The surface that this minibinder covers on NusB, a transcription antitermination protein from Rickettsia massiliae, is built from helices and their adjoining loops, and mixes nonpolar side chains with polar and acidic ones. All structures and binding changes here come from a model's predictions, not from measurement.

Target sequence: MSSNKINKKSIARIAAVQAIYQNILQNNDDMDDIMQNVLSFYQNNNSITDLPENLKISLSISHFKMLVKSVFENINKLDEIIDNHLTNDKDPAHMPILLRALLRVSICELLFCPTTPAKVVINEYTDIANDMLNEHEIGFVNSVLDKIAKEHTRLI

Starting binder, 77 residues: MARRVFSPEERREAQREFIEAYRALDRIVLYPEDYTPEEREEALREVKERAEALLRKYGSPDSISRRYRFEELIAAL

Each variant is built on and compared with the parent, the best design so far.

Problem 1. Rate p.Asp26Met, p.Arg66Val and p.Ala76Arg together: helpful, harmful or neutral?

Solution. Very harmful to predicted binding. In the parent, Asp26 on helix 1 rests against target Pro96 and hydrogen-bonds to the Ile97 backbone. On helix 3, Arg66 grazes target Ile48 and Ala76 meets target Gln26. The variant cannot be placed reliably, so its contacts are unknown, and no single replacement can be blamed.

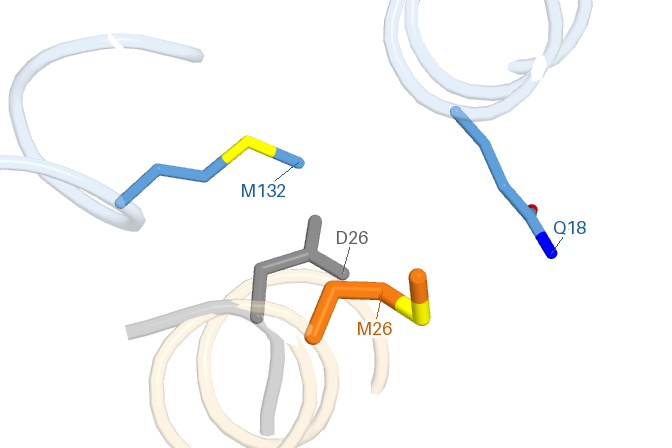
The p.Asp26Met site near target Gln18 and Met132, with the old binder overlaid on the new pose (old side chain gray, new orange, target blue). Dashes in these pictures mark polar contacts in a single prediction; the description keeps to bonds found in a majority of the models.

Problem 2. Which direction does binding move with p.Ser63Tyr?

Solution. Upward in the prediction, and this variant becomes the parent. Neither serine nor tyrosine at this helix 3 position keeps a lasting contact with the target. Binder Arg66 now lies against target Asp131, so the benefit may be indirect.

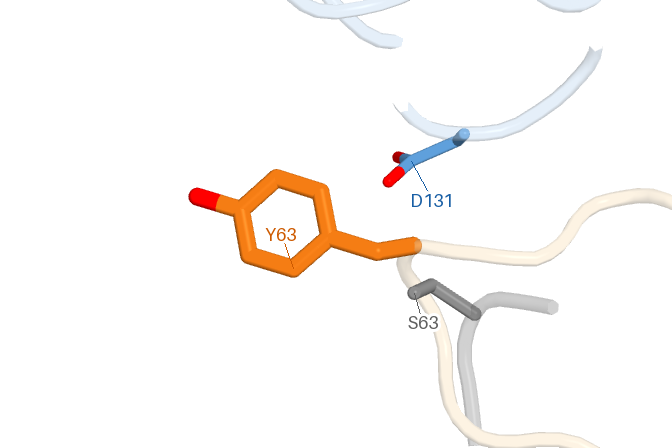
The p.Ser63Tyr site and target Asp131, with the old binder overlaid on the new pose.

Problem 3. Can I order p.Arg67Met without worrying about losing binding?

Solution. No, predicted binding drops. Arg67 on helix 3 only brushes target Ser47 and Asp50, and methionine finds no steady partner. The binder shifts, and its Gln15 trades hydrogen bonds to the backbone of target Asn130 and Asp131 for one to the Asp131 side chain. A positive charge may help position the binder on this acidic surface.

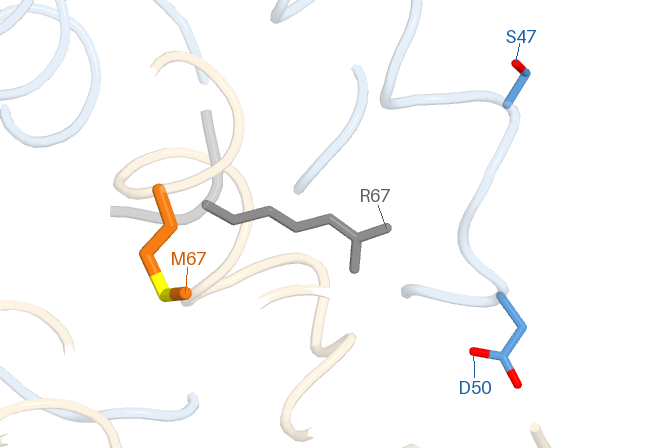
The p.Arg67Met site with target Ser47 and Asp50.

Problem 4. Does p.Ser60Asn help, hurt or make no difference?

Solution. It makes little predicted difference, so the parent stays. Loop residue Ser60 skims target Asp50, whereas asparagine hydrogen-bonds to that residue's backbone. The binder moves and its Gln15 loses contact with target Asp131, so gains and losses may cancel.

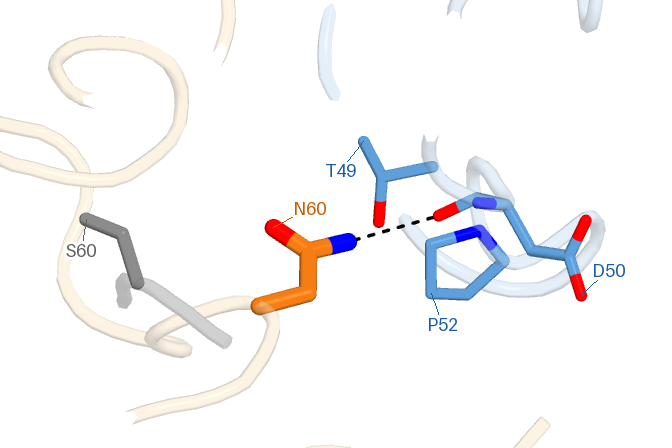
The p.Ser60Asn site with target Thr49, Asp50 and Pro52.

Problem 5. Which way does binding go with p.Tyr22Phe plus p.Arg67Met?

Solution. Downward, the model predicts. On helix 1, Phe22 sits against target Tyr21 and Leu98 just as tyrosine does. Met67 reaches target Asp131 in a shifted pose, while binder Gln15 lets go of it. Since p.Arg67Met hurts alone, it is the likelier cause.

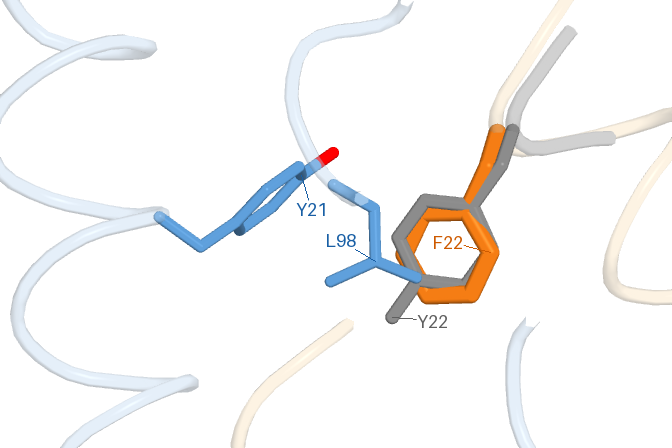
The p.Tyr22Phe site with target Tyr21 and Leu98.

Problem 6. Is it safe to order p.Gln15Lys, p.Arg67Met and p.Leu73Lys together?

Solution. Yes, binding is expected to hold roughly steady, though the parent is kept. On helix 1, Gln15 hydrogen-bonds to the target backbone at Asn130 and Asp131, whereas Lys15 does so at Asn130 and Leu133. On helix 3, Leu73 grazes target Leu25, whereas Lys73 meets target Gln22 and hydrogen-bonds to Asn37. Met67 has no stable partner, and the lysines together apparently offset its cost.

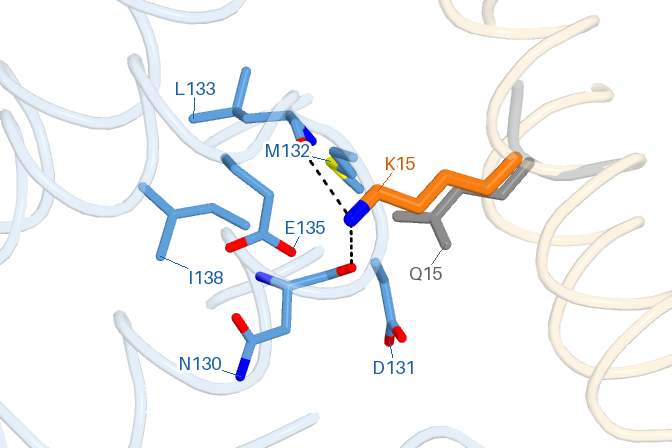
The p.Gln15Lys site with target Asn130, Asp131, Met132 and Leu133.

Problem 7. Rate p.Gln15Lys with p.Ile74Val: helpful, harmful or neutral?

Solution. Slightly helpful to predicted binding, and both replacements carry forward. Lys15 again bonds to the backbone of target Asn130 and Leu133, near a helix end where exposed carbonyl oxygens should welcome a positive charge. Position 74 on helix 3 makes no lasting contact before or after. Lysine is the more plausible contributor, but this variant does not isolate it.

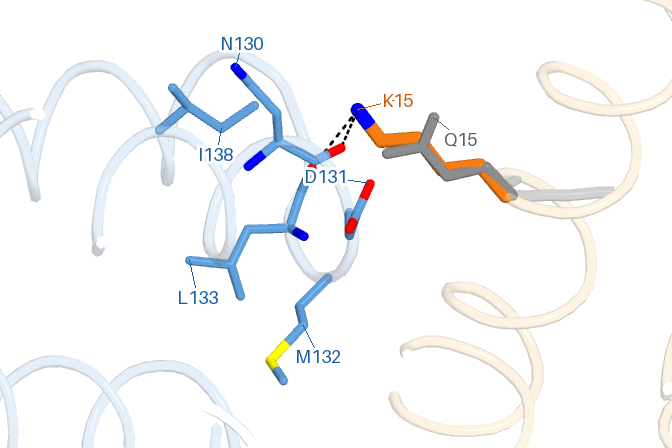
The p.Gln15Lys site with target Asn130, Asp131, Leu133 and Ile138.

Problem 8. Which direction does binding move with p.Leu73Lys alone?

Solution. Downward, as computed. Leu73 hardly reaches target Tyr21, while lysine lies against both Tyr21 and Leu25. However, the binder shifts: its Tyr22 leaves target Tyr21, and its Arg23 loses target Pro96 and a salt bridge to Glu137. Fitting a charge into this nonpolar patch may cost better contacts elsewhere.

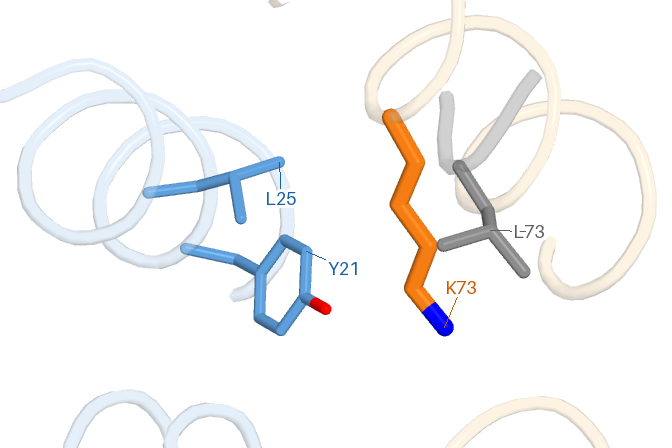
The p.Leu73Lys site with target Tyr21 and Leu25.

Problem 9. Can I order p.Ser65Arg, p.Glu71Ile and p.Leu73Phe without risking binding?

Solution. Yes, predicted binding improves, and this variant becomes the parent. All three sit on helix 3. Phe73 spreads across target Tyr21, Gln22, Leu25, Gln26 and Phe41, a patch that leucine scarcely touches. Ser65 brushes target Gln18 and Asp131, and Glu71 rests on target Phe41, but neither successor holds a contact. The broad aromatic ring probably drives the gain, although it is not tested alone.

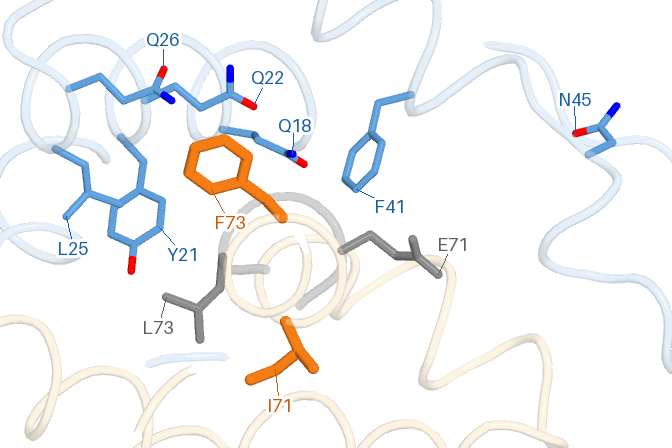
The p.Leu73Phe and p.Glu71Ile sites with target Tyr21, Gln22, Leu25, Gln26 and Phe41.

Problem 10. Does p.Leu30Asp help, hurt or leave binding alone?

Solution. It hurts predicted binding badly. Leu30, at the end of helix 1, nestles against target His94 and Ile97, and its backbone hydrogen-bonds to His94. Aspartate keeps only the packing against His94, and the pose changes. A short, charged side chain is probably a poor cover for nonpolar Ile97.

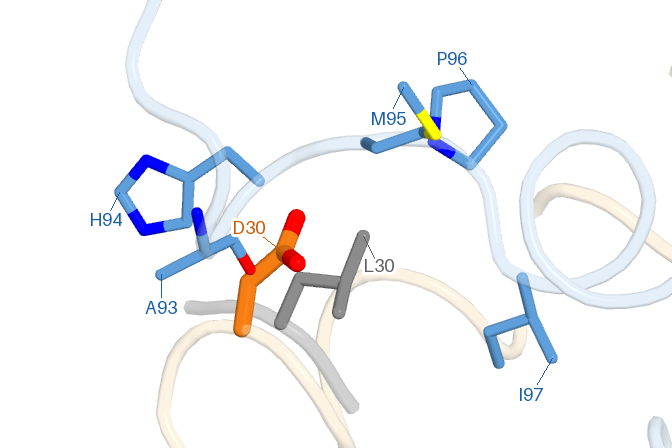
The p.Leu30Asp site with target His94, Pro96 and Ile97.

Problem 11. Where does binding go with p.Tyr22Phe, p.Ile71Phe and p.Phe73Lys?

Solution. Down, in the prediction. Of the target patch that Phe73 covers, lysine retains only Gln22. Phe22 keeps target Leu98 and adds Tyr21, while position 71 still has no steady partner. Losing the ring at 73 is the likeliest explanation, though the three effects cannot be separated.

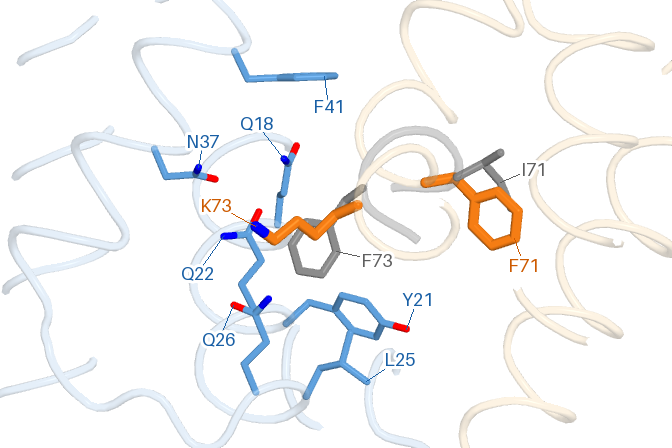
The p.Phe73Lys and p.Ile71Phe sites with target Tyr21, Gln22, Leu25 and Phe41.

Problem 12. Is p.Arg67Met safe to order on the current parent?

Solution. No, binding is expected to fall. In this parent, Arg67 lies against target Asp131 and forms a salt bridge with it. Methionine touches target Asp131 and Met132 but cannot pair with a charge, and the extra packing apparently fails to compensate.

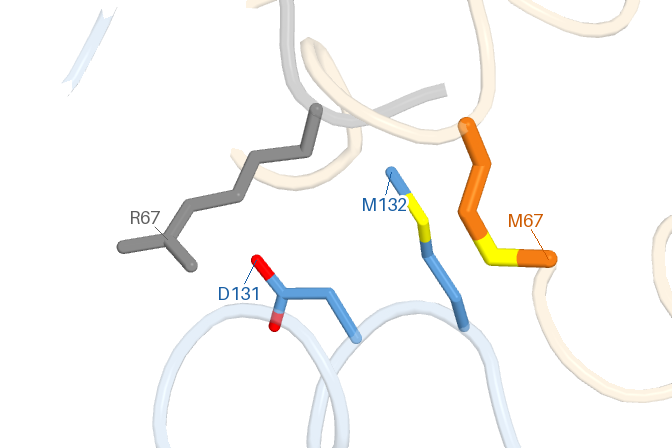
The p.Arg67Met site with target Asp131 and Met132, the old binder overlaid on the new pose.

Problem 13. Rate p.Lys15Glu: helpful, harmful or neutral?

Solution. Severely harmful, the model predicts. Lys15 bonds to the backbone of target Asn130 and Leu133 and leans on Asp131, whereas glutamate holds no contact. The binder shifts, and its Ile19 loses target Met132 and Leu133. Glutamate cannot donate those hydrogen bonds and is probably repelled by the nearby carbonyls and acidic side chains.

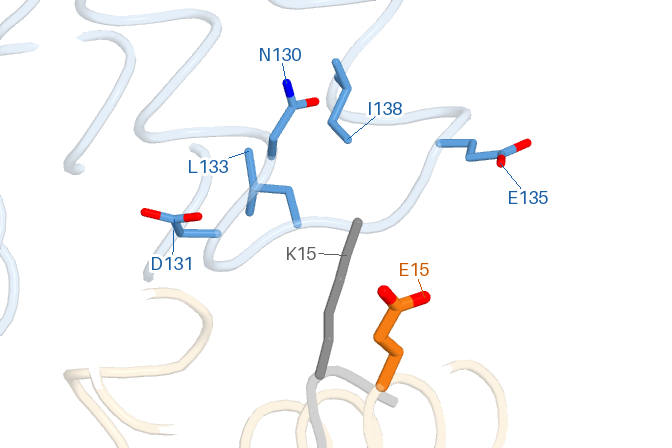
The p.Lys15Glu site with target Asn130, Asp131, Leu133 and Glu135.

Problem 14. Which direction does binding move with p.Arg65Gln?

Solution. Nowhere much: predicted binding stays about flat, and the parent remains. Arg65 has no lasting partner, and glutamine only skims target Ile6, Leu51 and Leu55. This position seems to contribute little either way.

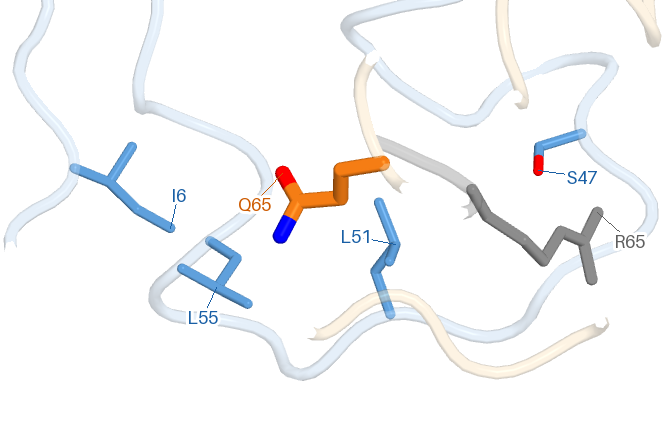
The p.Arg65Gln site with target Ile6, Ser47, Leu51 and Leu55.

Problem 15. Can I order p.Lys15Ser without worrying about losing binding?

Solution. No, modelled binding drops. Serine still touches target Asp131 but lacks lysine's hydrogen bonds to the Asn130 and Leu133 backbone, probably because it is too short. The pose shifts, and binder Phe73 loses target Phe41. The penalty is milder than with glutamate, which fits losing an attraction without adding a repulsion.

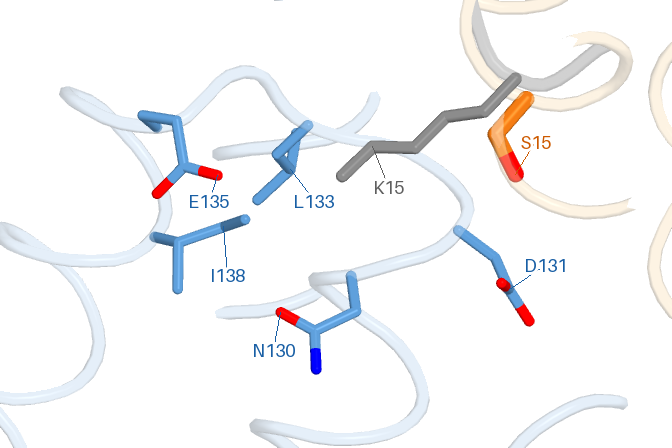
The p.Lys15Ser site with target Asn130, Asp131 and Leu133.

The best design overall is the variant from Problem 9, carrying p.Gln15Lys, p.Ser63Tyr, p.Ser65Arg, p.Glu71Ile, p.Leu73Phe and p.Ile74Val. Its predicted binding is far better than the starting binder's, and its interface is modelled with confidence.

Final sequence: MARRVFSPEERREAKREFIEAYRALDRIVLYPEDYTPEEREEALREVKERAEALLRKYGSPDYIRRRYRFIEFVAAL

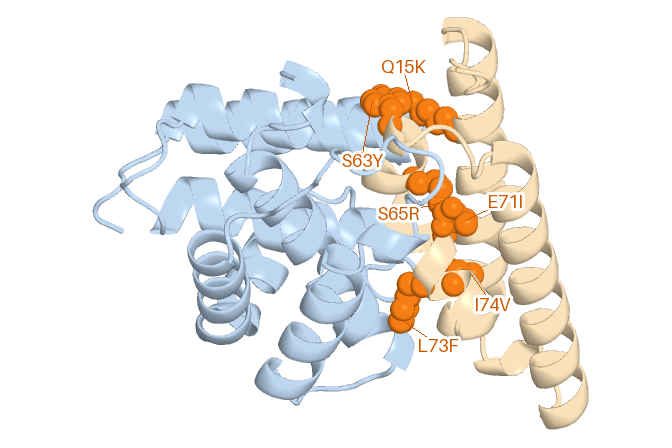
The whole final complex, with the target pale blue, the binder pale orange and side chains that differ from the start as orange spheres.

Against this target, the predictions favor a binder that engages through helices 1 and 3. On helix 1, they favor a long hydrogen-bond donor at 15, probably best as lysine, for the target backbone at Asn130 and Leu133, and a nonpolar Leu30 against target His94 and Ile97. Between them, binder Ile19 and Tyr22 cover nonpolar surface, Arg23 pairs with target Glu137, and Asp26 bonds to the target's Ile97 backbone, though none of these four is tested alone.

On helix 3, they favor a positive Arg67 beside target Asp131 and, by inference, an aromatic ring at 73 over target Tyr21, Leu25 and Phe41. The unaltered Phe70 covers neighboring nonpolar surface, and Tyr63 helps for reasons the contacts leave unclear. They disfavor an acidic or short side chain at 15, aspartate at 30, methionine at 67 and lysine at 73, as well as the combined replacements at 26, 66 and 76.